# Shaping a nanobody for peach ABP19b

The target is the cupin type-1 domain of auxin-binding protein ABP19b from Prunus persica.

Target sequence: SGLGIAGNTTNIFKAAVTPAFAAQFPGVNGLGISLARLDLGPGGVVPFHTHPGASEVLLVVQGTIIAGFVASDNTPYLKTLKKGDIIVFPQGLLHFQVNGGDTPAIAFPSFSSPSPGLQIVDFALFKNDLATELIAQTTLLDAPQIK

Starting nanobody, numbered sequentially: QVQLQESGGGLVQPGGSLRLSCAASGFTFSSSDMYWVRQAPEKGLEWVSTISSSGKTTYYKDSVKGRFTVSRDNAKNTLYLQMNSLKPEDAAQYYCAKPKDEEYGGFNINIEYLYRGQGTQVTVSS

This is the structural model for those sequences.
């Protein structure tokens, strides 16, 4: 198995996701499940994102993780998770995870699809060829906030 | 087949400048975010900079912000890193990289999850 080794968190997010999706673990192909490992260094964050293809159950095995999702009525559901705690992120809803402590945190998300997908809000809005004026027109953001 | 080839490394004095280039082939360069990563002796792989597929958005490790500038020319399939005000701690083997997984690639810079070239050595003599 490839999930026994910690991911490298020396990046902008101070976070690492090590996937065991269909591409890395072909045995899950067609079975409607998959798994990953989440490492969060101190200050580590998985920013607001969605999994278009799956619901997710996150199990914390080390450290403290603050996690939450926002329901379709804009109600936030927030939980501080320690070893043994779980949280569910319904398919398609915006959610996030933050290291709530000053030591590394480790969690194992499970997914209801062998290929859950990922859409990070900031990347969907700002890391593409969409024109600034179109983004401003379709959000509540001003052009300086988008640039 | 993804191929990345870095060039432009060399020996420079502290405060000097170097410009790294990376020639890319075997994939649609204009559709891929690109990374610069580096590795110093006895250290793990370290993220330096990211540039979005369009070149519109750039990110930098704090210690290089203001000194390094990443850019790309999608017509030439080439990635660049302009390194100014070089310090001894910048000495490393520099790699041009792209994630194997375009969706999750920003979350794992281990060699198993990146395509990268052979690298180019940057040495800063004091």
């Amino acid at each position: 198995s490839g999930l026994g080794i910690a991911g490298n968190t020396t990046n902008i997010f101070k976070a690492a996701v090590t996937p065991a999706f269909a591409a890395q673990f072909p045995g899950v192909n067609g079975l409607g499940i998959s798994l990953a490992r989440l490492d969060l260094g101190p200050g580590g964050v998985v920013p607001f994102h969605t999994h278009p293809g799956a619901s997710e159950v996150l199990l914390v095995v080390q450290g403290t993780i603050i996690a939450g999702f926002v329901a379709s009525d804009n109600t936030p559901y927030l939980k501080t998770l320690k070893k043994g705690d779980i949280i569910v992120f319904p398919q398609g809803l915006l959610h996030f995870q933050v290291n709530g402590g000053d030591t590394p945190a480790i969690a194992f998300p499970s997914f209801s699809s062998p290929s859950p997908g990922l859409q990070i809000v900031d990347f969907a809005l700002f890391k593409n060829d969409l024109a600034t004026e179109l983004i401003a027109q379709t959000t509540l953001l001003d052009a300086p906030q988008i640039k | 087949q993804v191929q990345l080839q870095e060039s432009g490394g060399g020996l420079v004095q502290p405060g000097g400048s170097l410009r790294l280039s990376c020639a890319a082939s075997g994939f649609t360069f204009s559709s891929s975010d690109m990374y610069w990563v580096r590795q110093a002796p006895e250290k793990g792989l370290e993220w330096v900079s990211t540039i979005s597929s369009s070149g519109k958005t750039t990110y930098y490790k704090d210690s290089v912000k203001g000194r390094f500038t990443v850019s790309r020319d999608n017509a030439k399939n080439t990635l660049y890193l302009q390194m100014n005000s070089l310090k001894p701690e910048d000495a490393a083997q520099y790699y041009c990289a792209k994630p194997k997984d375009e969706e999750y690639g920003g979350f794992n810079i281990n060699i198993e999850y990146l395509y990268r070239g052979q690298g180019t050595q940057v040495t800063v003599s004091s």

All structures and effects on binding here are computed predictions, not measurements.

## CDR3 and the target strand

Problem: Binder Ser52 rests against target Lys127, and binder Asn108 hydrogen-bonds to target Val17 and Thr18. Rate Ser52Trp with Asn108Phe: helps, hurts, or neutral?

Solution: Neutral, by prediction, so the starting design remains the current lead. Trp52 adds target Phe123 and Phe126. The pose shifts, and Phe108 takes over target Phe13 and Ala15 from binder Phe107, so gains may merely offset losses.

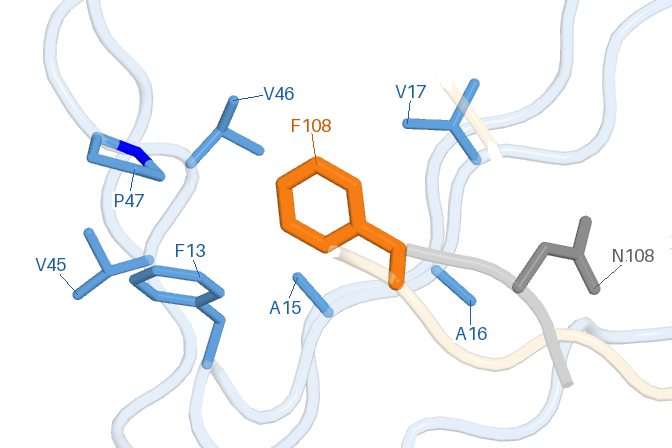
Asn108Phe near target Phe13, Ala15 and Val46, with the old side chain overlaid in gray, the new one orange and the target blue. Dashes in these pictures mark polar contacts in a single prediction; the description keeps to bonds found in a majority of the models.

Problem: Binder Asn110 grazes target Ala6, Gly7 and Asn8. Would Asn110Asp be a step backward?

Solution: No, the prediction is more like standing still. Asp110 hydrogen-bonds to the backbone of target Asn8, but contacts elsewhere slip, and the replacement is not kept.

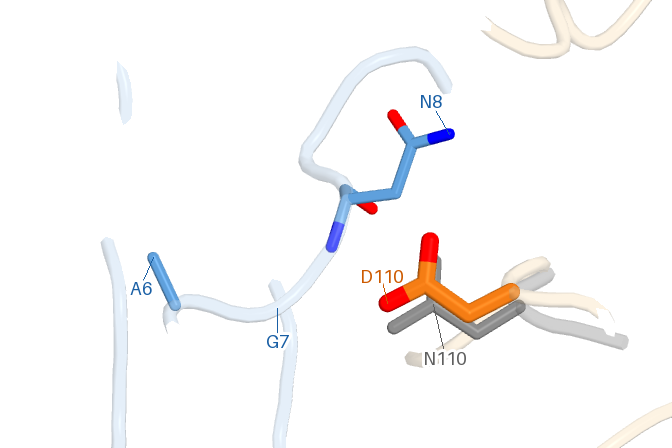
Asn110Asp beside target Ala6, Gly7 and Asn8.

Problem: Binder Phe107 nestles among target Phe13, Ala15, Ala16, Val17, Val46, Pro47, Leu118 and Ile120, pairing backbones with Val17. Does Phe107Ile reduce binding?

Solution: Yes, predicted binding falls sharply, and no reliable pose emerges. Isoleucine is also hydrophobic, but probably cannot fill this pocket as the larger, flat ring does.

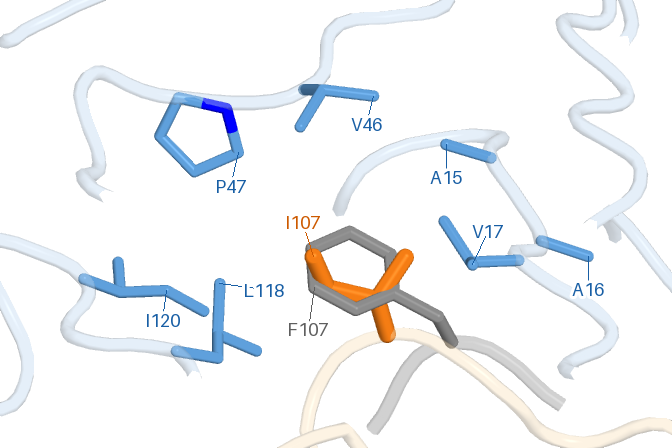
Phe107Ile among target Val17, Val46 and Ile120.

## CDR2, CDR3 and the surrounding target surface

Problem: Binder Ser54 skims target Asn128 and Asp129, binder Ile109 meets target Asn8, and binder Tyr113 covers target Thr18 and Pro19. True or false: Ser54Gly, Ile109Val and Tyr113Asn together weaken the current lead.

Solution: True, it is predicted to bind less well, and its pose is uncertain. All three side chains shrink, possibly costing packing, but this step cannot assign blame.

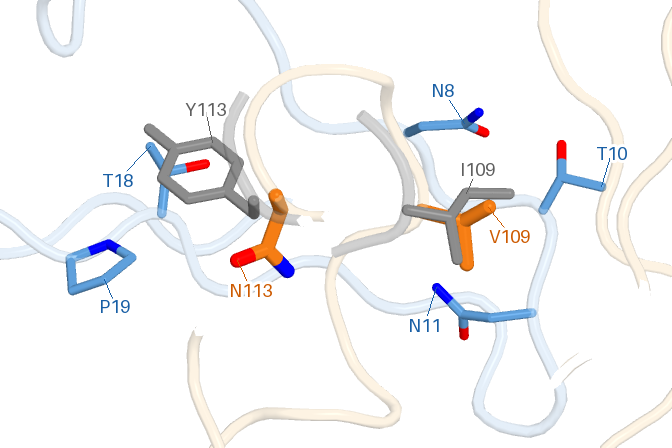
Ile109Val and Tyr113Asn near target Asn8, Thr18 and Pro19.

Problem: Binder Thr57 brushes target Phe126, while binder Tyr59 and Glu103 contact target Ile12 and Gly117, respectively. True or false: Thr57Tyr, Tyr59Asp and Glu103His together would favor binding.

Solution: False; they are expected to disfavor it strongly. No dependable pose results. Placing charged aspartate beside the target's hydrophobic Ile12 is one possible cause.

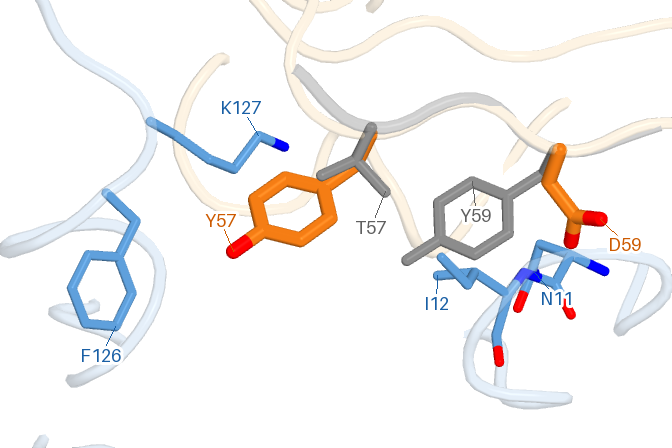
Tyr59Asp and Thr57Tyr near target Ile12 and Phe126, with the old binder overlaid.

Problem: Binder Lys56 lightly touches target Asn128 through Leu130, binder Thr57 grazes target Phe126, and binder Ile109 leans on target Asn8. Is binding gained or reduced with Lys56Ala, Thr57Arg and Ile109Thr?

Solution: Reduced, in the model. The pose is too uncertain for contacts to explain why.

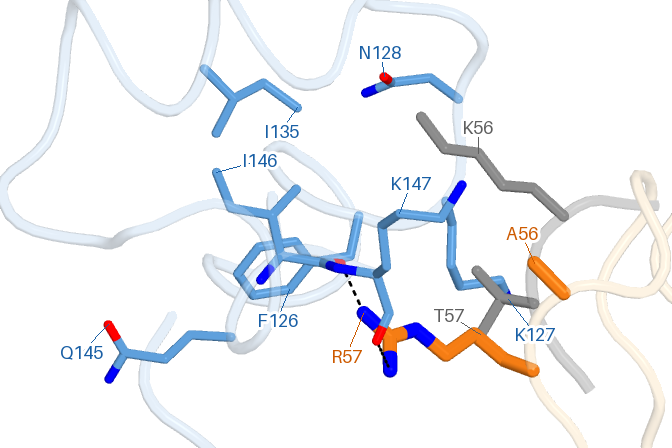
Thr57Arg and Lys56Ala near target Phe126, Asn128 and Ile146.

Problem: Binder Phe107 fills the target's hydrophobic pocket, and binder Ile109 adjoins target Asn8. Rate Phe107Ile with Ile109Asn: helps, hurts, or neutral?

Solution: It hurts predicted binding greatly, leaving no trustworthy pose. Phe107Ile did likewise alone, so losing the ring is probably explanation enough.

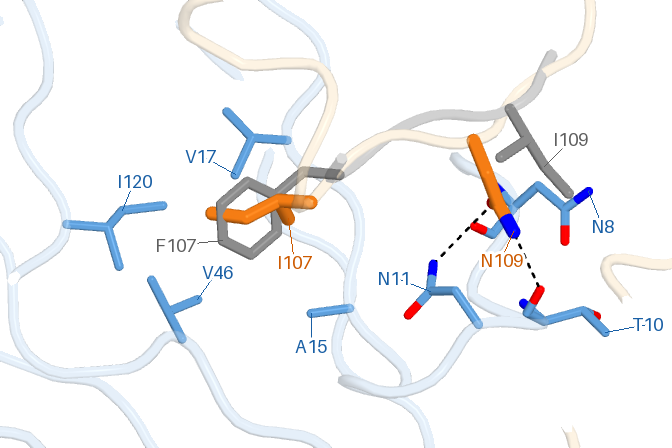
Phe107Ile and Ile109Asn near target Asn8, Val17 and Ile120.

Problem: Binder Gly106 grazes target Asn11 and Phe13, binder Asn110 skims target Ala6 through Asn8, and binder Ile111 has no steady target contact. Would Gly106Pro, Asn110Asp and Ile111Pro be a step backward?

Solution: No, a large predicted step forward, and all three enter the current lead. Pro106 settles against target Phe13 and Phe123, and Asp110 bonds to the backbone of target Asn8. Asn110Asp alone was neutral, so the prolines probably matter, perhaps by adding hydrophobic contact and stiffening CDR3.

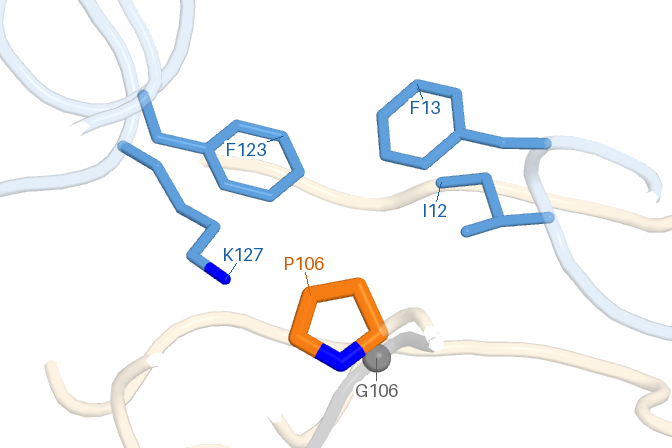
Gly106Pro beside target Phe13 and Phe123.

Problem: Binder Ser52 and Thr57 now both touch target Lys127, with Thr57 also bonding to the backbone of target Phe126. Binder Ile109 meets target Asn8 and Asn11. Do Ser52Met, Thr57Arg and Ile109Val reduce binding?

Solution: Yes, they reduce modelled binding. Met52 adds target Phe123, and Arg57 moves its hydrogen bond to target Ile146, while Val109 keeps the same neighbors. Binder framework residues Leu45 and Trp47 lose backbone bonds to the target's Asn8–Thr10 loop, which may outweigh the gains.

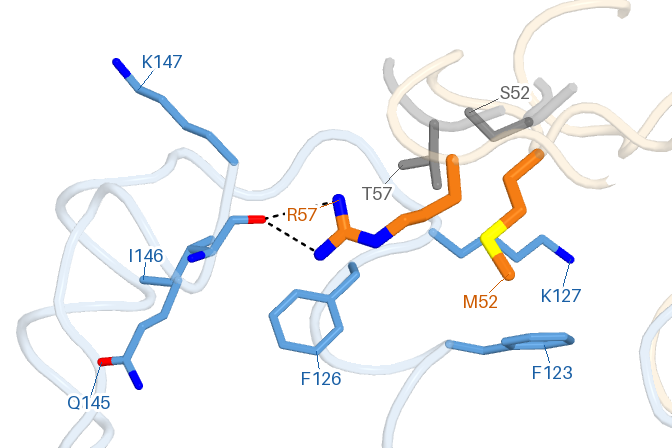
Thr57Arg and Ser52Met near target Phe123, Phe126 and Ile146.

Problem: In the current lead, binder Asn108 only brushes target Val17, Thr18 and Pro19. True or false: with Asn108Gln, the nanobody no longer binds as well.

Solution: False; it is predicted to bind slightly better, and the replacement is kept. Gln108 merely grazes target Val17 and Pro19, so contacts do not explain the gain.

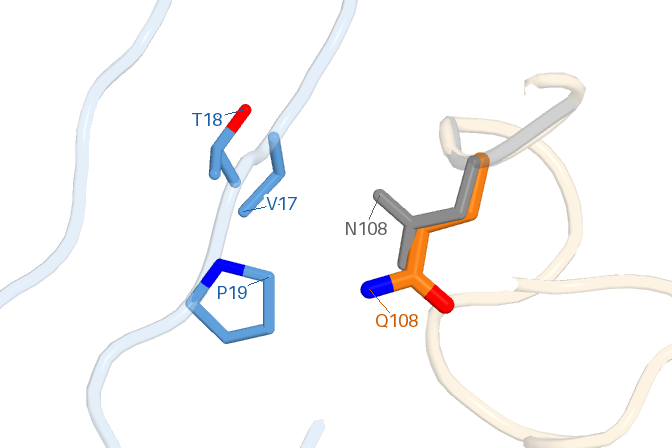
Asn108Gln beside target Val17, Thr18 and Pro19.

## The hydrophobic pocket and its neighbors

Problem: Binder Phe107 still sits among target Phe13, Val17, Val46 and Ile120. True or false: Phe107Glu would favor binding.

Solution: False; computed binding is far worse, with no reliable pose. Burying a carboxylate among nonpolar side chains is likely costly, on top of losing the ring.

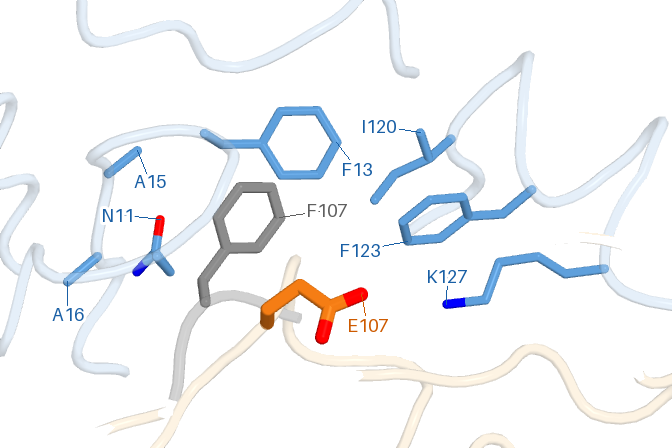
Phe107Glu near target Phe13, Ala15 and Ile120.

Problem: Binder Lys56 bonds to the backbone of target Leu130, and binder Glu103 skims target Gly117 and Leu118. Is binding gained or reduced with Lys56Ile and Glu103Tyr?

Solution: Reduced, by prediction. Ile56 touches target Asp129, and Tyr103 hardly reaches target Leu118. The lost hydrogen bond may be responsible.

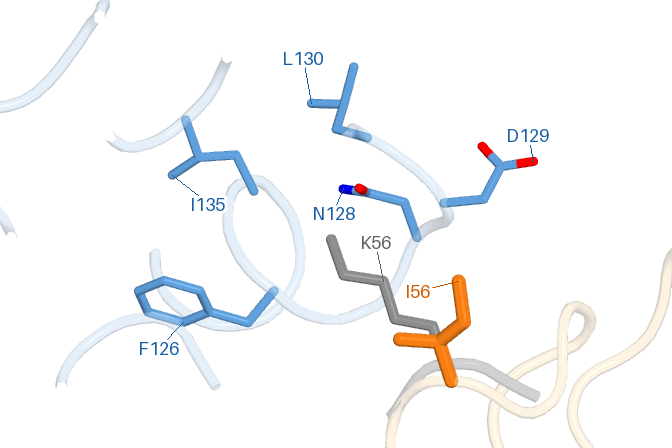
Lys56Ile beside target Asp129 and Leu130.

Problem: Binder Lys56 bonds to target Leu130, and binder Pro106 lies against target Phe13 and Phe123. Rate Lys56Trp with Pro106His: helps, hurts, or neutral?

Solution: It hurts modelled binding badly. Trp56 turns to target Lys147, while His106 adds target Ile12 and a hydrogen bond to target Lys127. These apparently cannot make up for losing proline's rigidity, the Leu130 bond, or both.

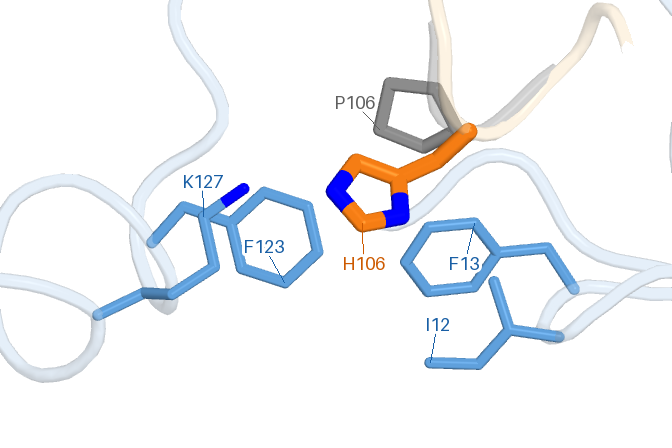
Pro106His among target Ile12, Phe13, Phe123 and Lys127.

Problem: Binder Thr57 holds target Phe126 and Lys127, binder Pro106 meets target Phe13 and Phe123, and binder Tyr113 covers target Pro19. Would Thr57Arg, Pro106Phe and Tyr113Gly be a step backward?

Solution: Yes, predicted binding worsens. Arg57 reaches target Ile146 and Phe106 adds target Ile12 and Lys127, but Gly113 loses contact and binder Phe107 leaves target Pro47. Replacing the proline may unsettle the loop.

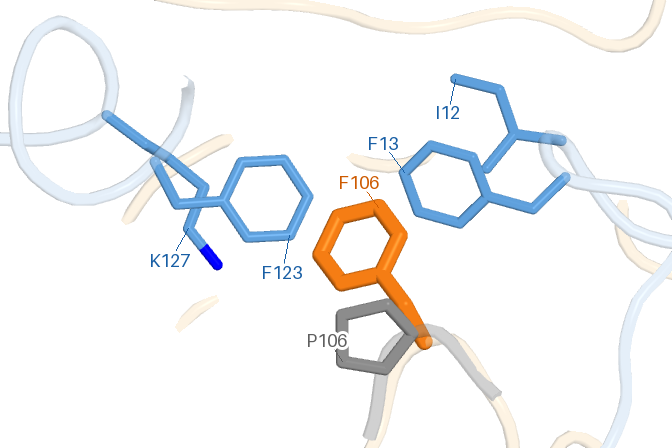
Pro106Phe among target Ile12, Phe13, Phe123 and Lys127.

## Around target Pro19 and Leu118

Problem: Binder Tyr113 rests on target Pro19. Does Tyr113Asn alone reduce binding?

Solution: No, predicted binding holds, and the current lead stays. Asn113 makes no steady contact, suggesting that the ring contributes little.

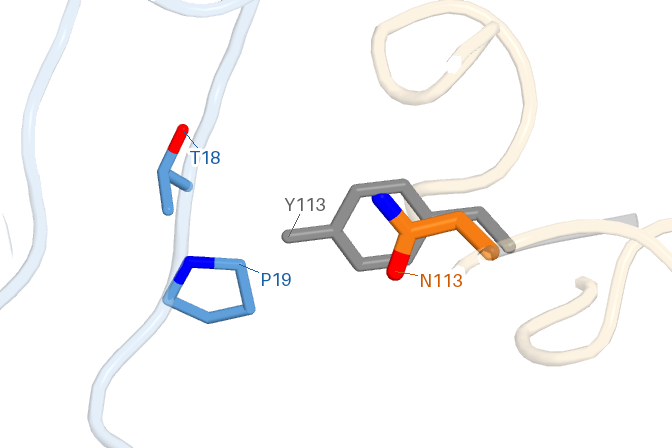
Tyr113Asn near target Thr18 and Pro19.

Problem: Binder Ser54 grazes target Asn128 and Asp129. Binder Tyr104 lies against target Val17, Phe21, Gly117 and Leu118, hydrogen-bonding to His51 and the Gly117 backbone. True or false: with Ser54Gly and Tyr104Trp, the nanobody binds less well.

Solution: False; it is expected to bind slightly better, and both replacements are kept. Gly54 barely reaches target Asp129. Trp104 trades the hydrogen bonds for packing against target His51, and binder Glu103 gains a bond to the backbone of target Leu118. The broader ring may suit this largely nonpolar patch, though either replacement could contribute.

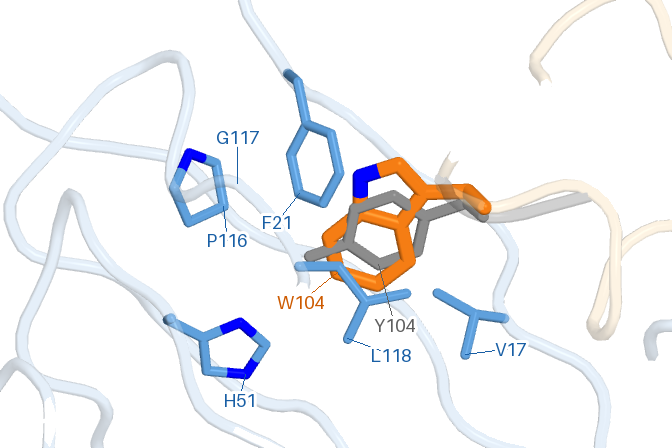
Tyr104Trp among target Phe21, His51 and Leu118.

Problem: Binder Trp104 contacts target Val17, Phe21, His51, Gly117 and Leu118. True or false: reverting it with Trp104Tyr would favor binding.

Solution: False; predicted binding is about the same, so Trp104 stays. Tyr104 regains its hydrogen bonds while binder Glu103 loses its contacts, a seemingly even trade. Tryptophan therefore cannot clearly claim the previous gain.

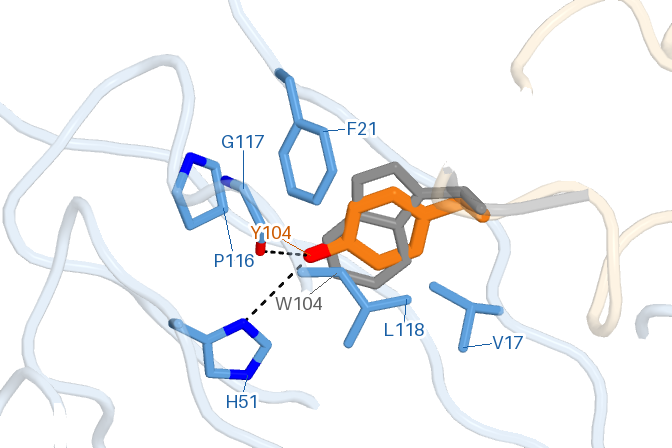
Trp104Tyr among target Phe21, His51 and Gly117.

Problem: Binder Glu103 touches target Gly117 and Leu118, bonding to the latter's backbone. Is binding gained or reduced with Glu103Leu?

Solution: Neither; computed binding hardly changes, and Glu103 stays. Leu103 only brushes target Leu118, so the bond seems dispensable.

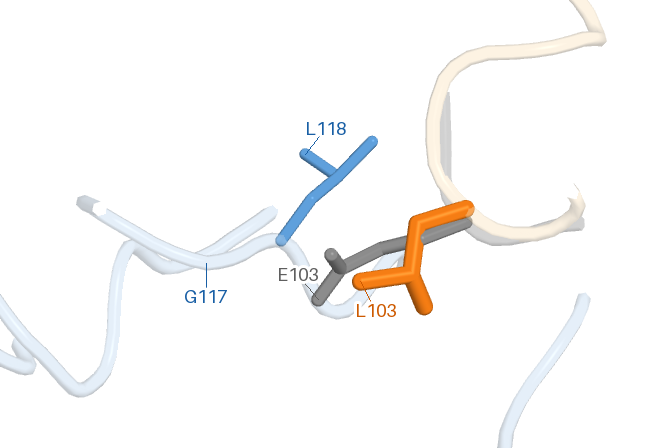
Glu103Leu beside target Gly117 and Leu118.

## The whole interface

The best design carries Ser54Gly, Tyr104Trp, Gly106Pro, Asn108Gln, Asn110Asp and Ile111Pro, and is predicted to bind far better than the start.

Final sequence: QVQLQESGGGLVQPGGSLRLSCAASGFTFSSSDMYWVRQAPEKGLEWVSTISSGGKTTYYKDSVKGRFTVSRDNAKNTLYLQMNSLKPEDAAQYYCAKPKDEEWGPFQIDPEYLYRGQGTQVTVSS

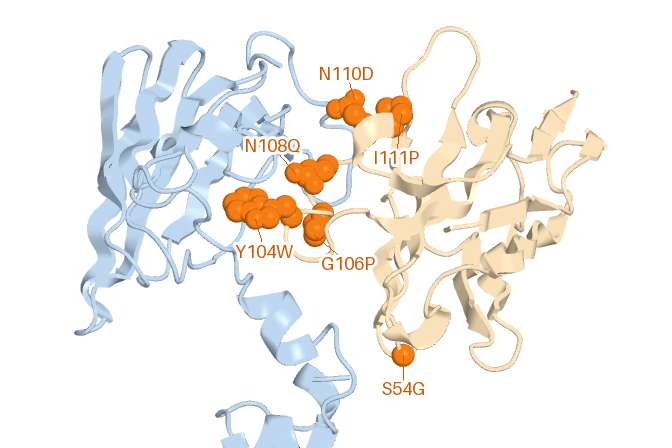
The final complex, with the target pale blue, the binder pale orange and changed side chains as orange spheres.

The predictions favor a binder with Phe107 in the target's hydrophobic pocket and either tyrosine or tryptophan at 104, beside target Phe21 and His51. They favor Pro106 against target Phe13 and Phe123, accompanied by binder Asp110 and Pro111. Around this core, the preferred design keeps binder Lys56 and Thr57 bonded to the target backbone, binder Asp33 in a salt bridge with target Lys127, and binder Leu45, Trp47 and Ile109 along the target's Asn8–Ile12 loop.

Binder positions 103 and 113 appear more tolerant. The predictions argue most clearly against a smaller or charged side chain at 107. Bulky rings at 106 and replacements at 56, 57 or 109 also look risky, although these were tried only in combination.